# Designing a minibinder for an archaeal zinc-binding protein

The target is a zinc-binding protein from Archaea.

Target sequence: MRVGVVICGANAERGMIMERAVELYSKKYFDRVIQFSACTVAPSPVILSMSGVEGKHLVSVNGCRSRCADLILNKNGVEPRMSVVMDDVIDRPLGKCESCTAFVFPDITEEEATRMAEAIGQAVEEASKD

Starting binder sequence: QSEKKRWNIRALGKKKFNLMLLKTYYAMLQRELARDGSRAKEIRAQMAKVEVSMAHQSRKVAGQARYNANN

Modelled complex:
């Protein structure tokens, strides 16, 4: 059973932390997860079912308290089993969430990516349960 | 270093995977439009939404590819 991980369209610092975090936790889970951008899911929940992801095995990863990934999923009638919000995980103020089209790739700290990876991993473990 | 380069390659692959999912769904909608004209308006509205998402995801792929080439 694969867990779907839907990541909001955060970019710059928040986006890099999220992408690195997903890469780090993926080492532990190998092929047990499928990663989606929220923009990919936005047109229809069919994208999830095409990939074999069941709704109860879904984790949303949000770059800030706006919870954009959650909003997109809820708009499509999908409730994630678990939601991760970066501002609840990282103790320092983070930069603005740049638009998807800005494509800024700043350096990030491995510590922050590791903390985020741990939070995502815990959510994945919970979402993998029946 | 070499771990960062591997990360960059996997990041590009993930973005390409998402674009491939969108293209696959779009092709499904095109076939359904050809088969079932009675839902044409609904199907075309869905195709328009997918086009927006494909444009966004294509820009993400190009941006990552450019970053990888310079790093």

Every structure and binding outcome here is a computed prediction, with no laboratory measurement behind it.

## 1. G63A

G63, in the binder's second helix, only grazes target F105. Is the G63A variant predicted to be a stronger binder?

Yes, stronger, and it becomes the working design. A63 packs against target F103 and F105, while binder H56 gains contact with target C39, C100 and F103. The added methyl group probably fills a small space beside the aromatic rings, and alanine also favors a helix more than glycine does.

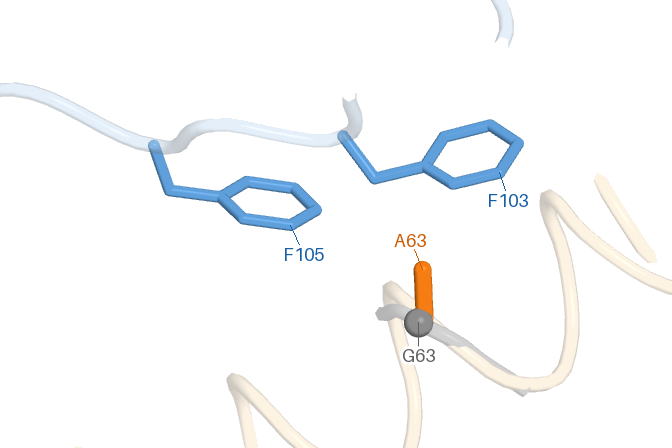
G63A beside target F103 and F105, with the old side chain gray, the new one orange and target residues blue. The close-ups each come from a single predicted structure, whose polar contacts are dashed; only those that persist from model to model count as bonds in the text.

## 2. E3D and V50L

E3, in the binder's first helix, forms salt bridges with target R20 and K27. V50, in the second, rests on target P43. Is the variant with E3D and V50L predicted to be the better binder?

No, it is predicted worse. D3 makes no lasting contact, and L50 still rests on P43. Binder Y25 and Q57 lose their hydrogen bonds to target S44 and S37. Aspartate may be too short to reach, or leucine may shift the helices, but the two effects cannot be separated.

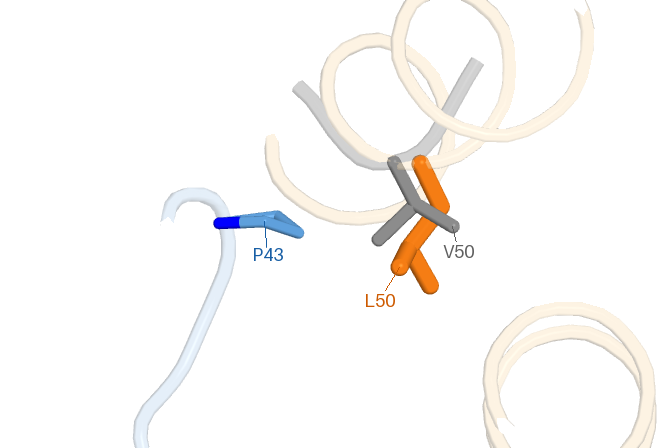
V50L next to target P43.

## 3. R10K, Q46E and Q64K

In the first helix, R10 forms a salt bridge with target E23. In the second, Q46 hydrogen-bonds to the backbone of target P43, and Q64 brushes target E19 and F105. How do R10K, Q46E and Q64K affect recognition of the target?

Predicted recognition improves, and all three enter the working design. K10 keeps the salt bridge, E46 only skims target P43 and S44, and K64 pairs with E19 while packing on F105. Binder A11, K14 and N18 gain packing, though H56 and K60 lose theirs on target F103, and binder Q57 loses its hydrogen bond. Lysine's positive tip and greasy stem plausibly suit position 64, but no substitution can be credited alone.

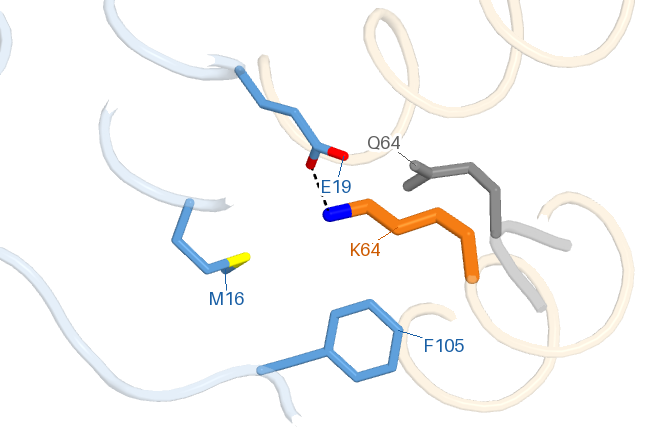
Q64K with target M16, E19 and F105.

## 4. Y67A

Y67, near the end of the binder's second helix, packs against target M16 and F105. Would the Y67A variant lose grip on the target?

Yes, its predicted grip loosens greatly, and no reliable bound arrangement emerges. A methyl group probably cannot cover the hydrophobic patch that the tyrosine ring spans.

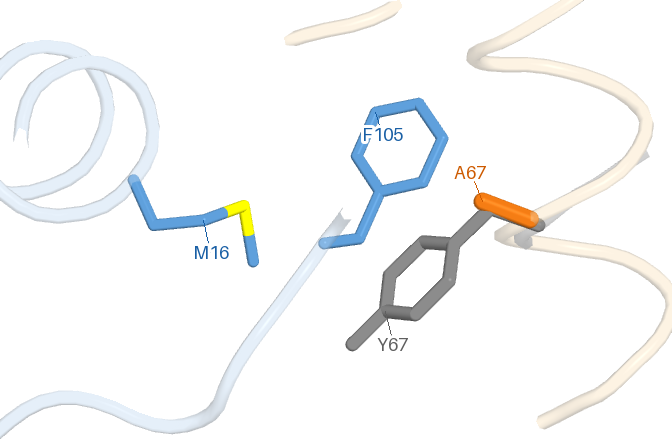
Y67A, overlaid on the earlier pose, with target M16 and F105.

## 5. Y67K

The working design still has Y67 against target M16 and F105. What does Y67K do to the strength of the complex?

It is predicted to weaken it severely, again leaving the binder's placement uncertain. Lysine has length but no flat face, and it brings a charge to a nonpolar patch. The two replacements together suggest that the ring matters.

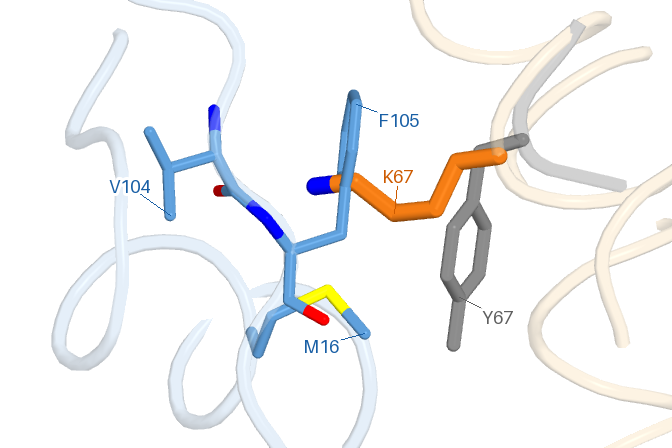
Y67K, overlaid on the earlier pose, with target M16, V104 and F105.

## 6. E3I and F17M

Binder E3 pairs with target R20 and K27 but also lies near the like-charged target E23. F17, farther along the first helix, lightly touches target Q35. Is the variant with E3I and F17M expected to bind more strongly?

No, it is predicted to be far weaker, with no dependable model of the complex. Isoleucine cannot form salt bridges, and methionine removes a ring that may support the binder's fold. Either could contribute.

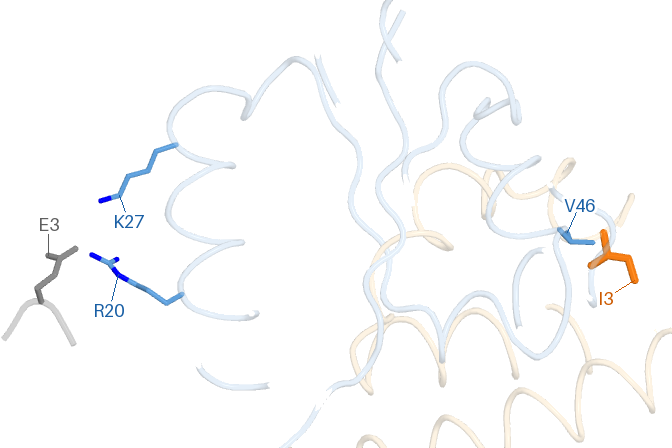
E3I, overlaid on the earlier pose, with target R20, K27 and V46.

## 7. W7M, L21I and Q57R

In the first helix, W7 lies across target M16, E19, R20 and E23, and L21 packs on target F36, T40 and I47. Q57, in the second, grazes target S37. Do W7M, L21I and Q57R make a better predicted binder?

No, a much worse one, which cannot be placed with confidence. Losing tryptophan's broad surface is a plausible cause, although the altered branching at 21 and the long cation at 57 may also matter.

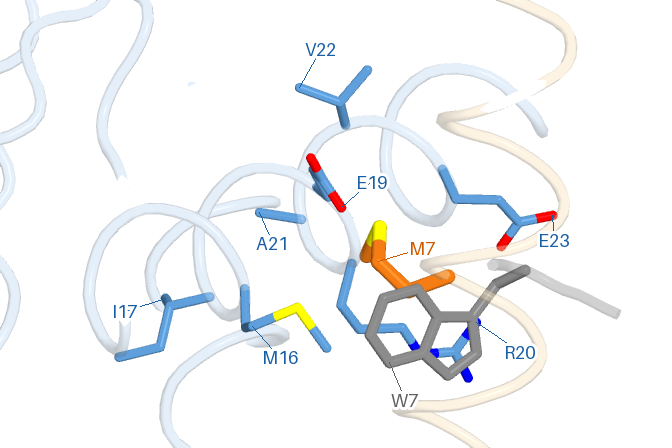
W7M, overlaid on the earlier pose, with target residues including M16, E19, R20 and E23.

## 8. K14E, L21F and E46F

Binder K14 packs on target V22 and Q35, L21 sits against target F36, T40 and I47, and E46 skims target P43 and S44. What effect do K14E, L21F and E46F have on recognition?

Predicted recognition suffers badly, and no convincing bound structure results. Glutamate at 14 may be repelled by target E23, and phenylalanine may fit poorly at 21 or 46. Both replacements of L21 come with other changes, so its importance remains an inference.

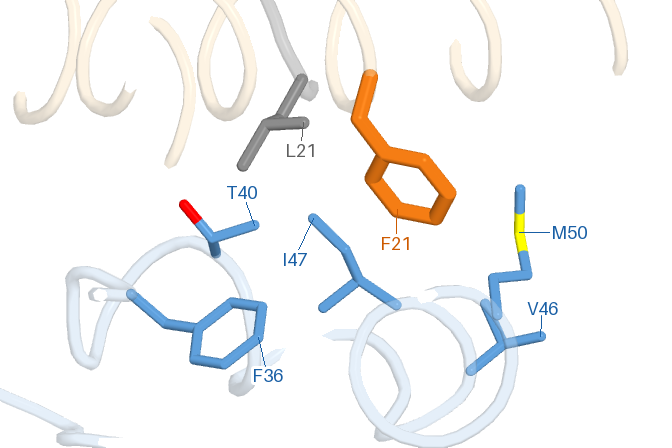
L21F with target F36, T40, V46, I47 and M50.

## 9. A63R

Binder A63 packs against target F103. Would A63R cost the binder some of its grip?

Yes, the modelled grip loosens. R63 finds no stable partner. Binder H56, K64 and Y67 lose their packing on target C100, F105 and M16, respectively, although binder Q57 regains its bond to target S37. The site seems to have room for a methyl group but not for a long, charged chain.

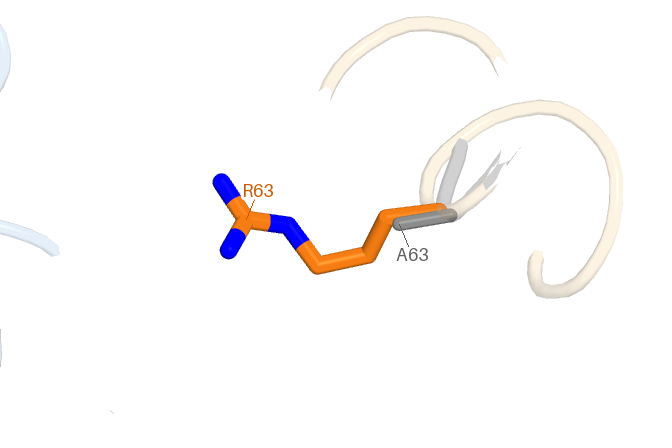
A63R, with the earlier binder overlaid on the new pose and no target residue near enough to draw.

## 10. E3P, N8L and R59A

Binder E3 bridges to target R20 and K27. N8, in the first helix, brushes target M16 and E19, and R59, in the second, brushes target F103. What do E3P, N8L and R59A do to the complex?

They weaken it in the prediction. P3 has no persistent contact, while L8 and A59 only graze M16 and F103, respectively. Binder Y67 also comes away from M16, which may account for part of the decline.

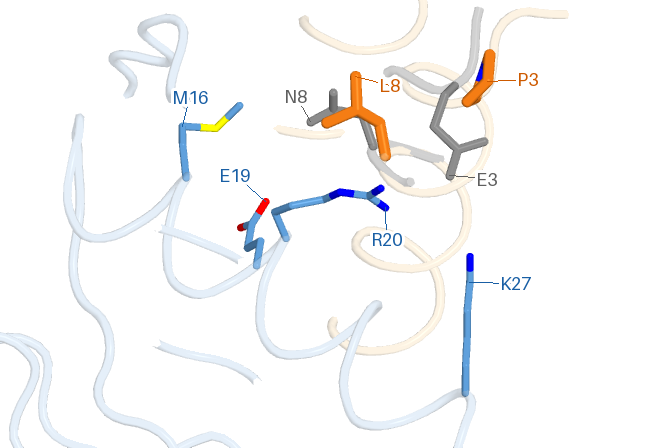
E3P and N8L with target M16, E19, R20 and K27.

## 11. K49H

K49, in the binder's second helix, hydrogen-bonds to the backbone of target P43. Is the K49H variant predicted to be stronger?

No, it is expected to bind about as well, and the working design keeps K49. H49 barely reaches P43, which suggests that the hydrogen bond contributes little.

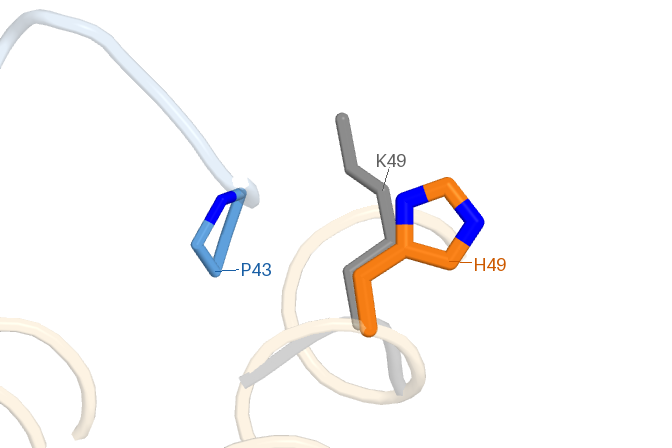
K49H next to target P43.

## 12. E3W, M28F and K60M

Binder E3 pairs with target R20 and K27. M28, in the first helix, grazes target M50, and K60, in the second, skims target G9, C39, C100 and F103. Is the variant with E3W, M28F and K60M the better predicted binder?

No, it is predicted far worse. W3 now brushes M50, while F28 and M60 make no lasting contact. Binder K4 loses its salt bridge to target D107, and binder W7 leaves target M16 and R20. The bond from binder Q57 to target S37 returns, but the first helix appears to have been displaced.

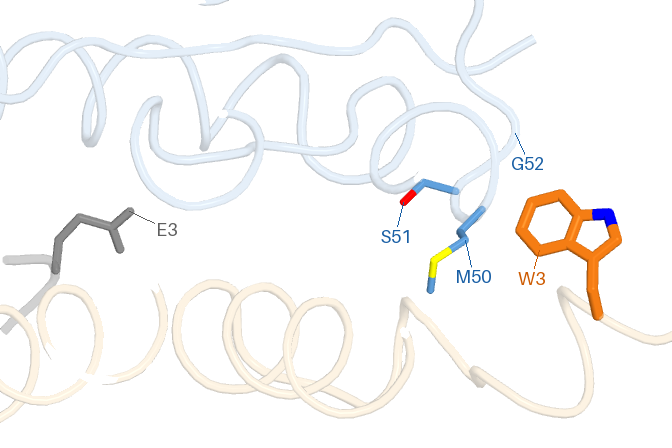
E3W with target M50, S51 and G52, the earlier binder overlaid on the new pose.

## 13. Y25M, M28I and E46Y

Y25, in the binder's first helix, packs on target S44, V46, I47 and M50. Binder M28 grazes target M50, and binder E46 skims target P43 and S44. How do Y25M, M28I and E46Y change recognition?

Predicted recognition falls sharply, with no trustworthy placement of the binder. Methionine probably cannot replace the ring's broad packing, though the other substitutions may share the blame.

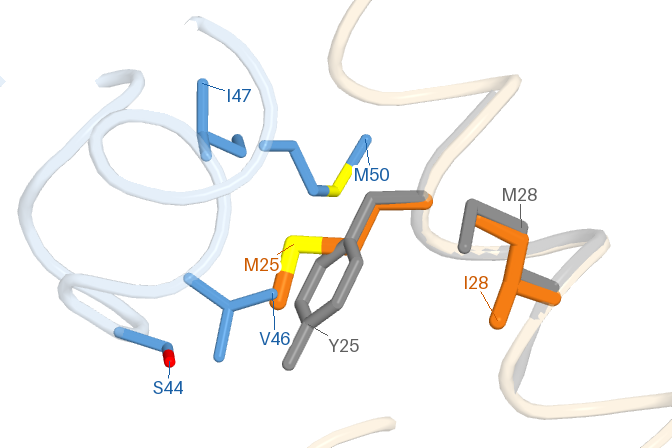
Y25M and M28I, overlaid on the earlier pose, with target S44, V46, I47 and M50.

## 14. N8L

Binder N8 lightly touches target M16 and E19. Would N8L on its own loosen the binder's hold?

Yes, the predicted hold loosens. L8 only grazes M16, and binder Y67 loses its packing there, as in variant 10. Leucine may disturb that contact without supplying a good one of its own.

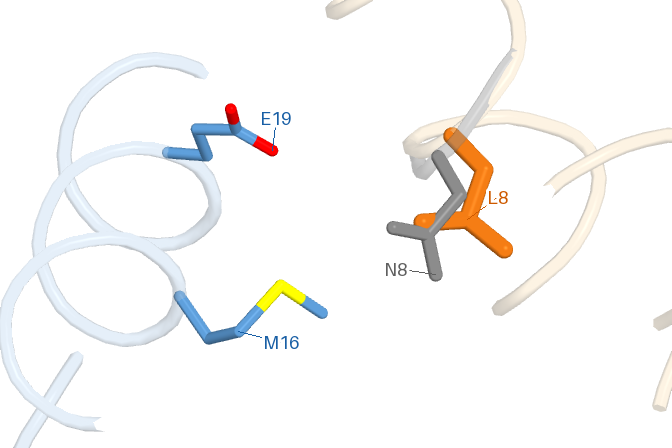
N8L with target M16 and E19.

## 15. E3F, E46Q and V50I

Binder E3 bridges to target R20 and K27, E46 skims target P43 and S44, and V50 rests on target P43. What do E3F, E46Q and V50I do to the strength of the complex?

They are predicted to weaken it greatly. F3 trades the salt bridges for packing on target E110. I50 stays on P43, and Q46 bonds to that proline's backbone while binder K49 stops doing so. These modest changes do not explain so large a drop.

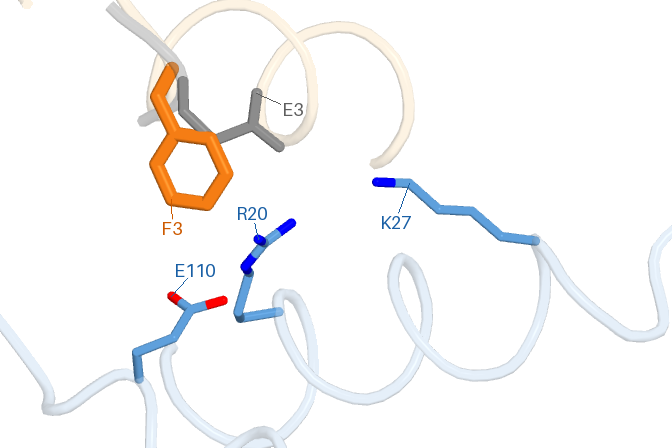
E3F with target R20, K27 and E110.

## 16. E46F and S53I

Binder E46 lies lightly against target P43 and S44. S53, also in the second helix, packs on P43 and hydrogen-bonds to the backbone of target C39. Do E46F and S53I give a stronger predicted binder?

No, a far weaker one, with no well-defined binding position. Isoleucine removes the bonding hydroxyl and adds bulk in what may be a tight space. Every variant with an aromatic residue at 46 also fares very poorly, though never with that change alone.

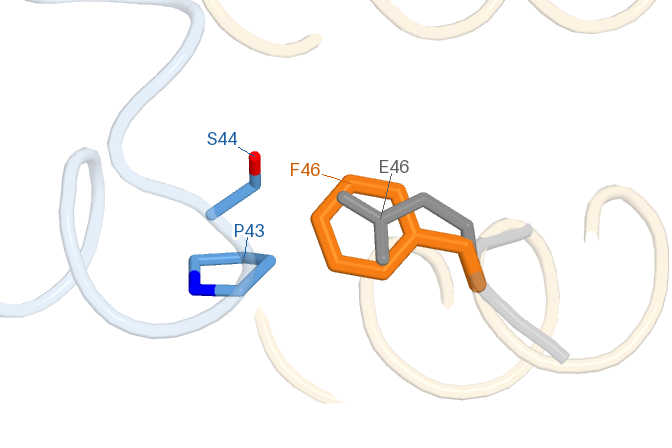
E46F, overlaid on the earlier pose, with target P43 and S44.

## 17. E3H and N68I

Binder E3 pairs with target R20 and K27 while lying near target E23. N68, at the end of the second helix, has no regular target contact. Is the variant with E3H and N68I predicted to be the better binder?

Yes, it is predicted better, and both substitutions join the working design. H3 only brushes target R20 and E110, and I68 makes no lasting contact. Binder L22 gains packing on target I47, and binder Q57 bonds to target S37 again.

Relief of repulsion from E23 is an incomplete explanation, since other variants that remove the charge fare worse. The source of the gain is unclear, but the E3 salt bridges appear dispensable.

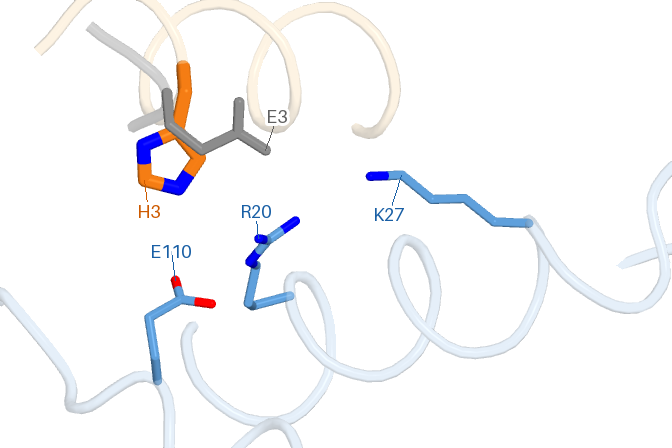
E3H with target R20, K27 and E110.

## What this target wants from a binder

Variant 17 is the best design overall and is predicted to bind far better than the start, with a confidently modelled interface. It carries E3H, R10K, Q46E, G63A, Q64K and N68I.

Final binder sequence: QSHKKRWNIKALGKKKFNLMLLKTYYAMLQRELARDGSRAKEIRAEMAKVEVSMAHQSRKVAAKARYIANN

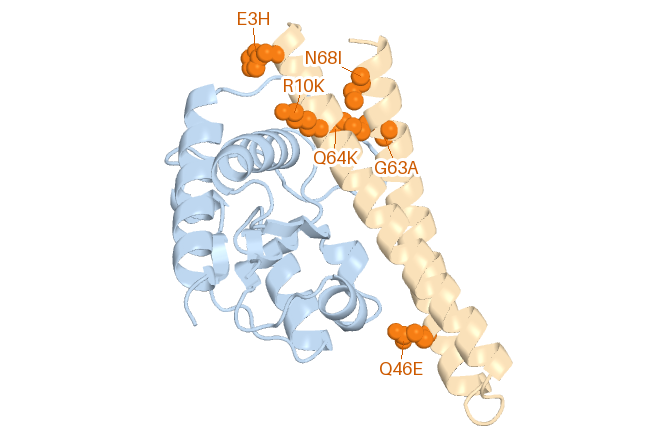
The whole final complex, with the target pale blue, the binder pale orange and side chains that differ from the start as orange spheres.

The predictions favor broad rings and well-fitted hydrophobic side chains. The clearest single-substitution evidence supports binder Y67 on target M16 and F105, and a small alanine at binder position 63 against target F103 and F105. Combined substitutions also suggest keeping binder W7 across target M16, E19, R20 and E23, binder L21 on target F36, T40 and I47, and binder Y25 on target V46, I47 and M50.

Around these, the modelled interface uses lysines at binder positions 4, 14, 15 and 64 to meet target D107, E23 and E19. Polar binder residues N18, S53 and Q57 hydrogen-bond along the target stretch from Q35 to T40. Binder position 49 accepts lysine or histidine.

The predictions argue against removing the binder's ring at 67 or placing arginine at 63 or leucine at 8. Less certainly, they disfavor an acid at 14, aromatics at 46, and bulky hydrophobic residues at 3 or 53.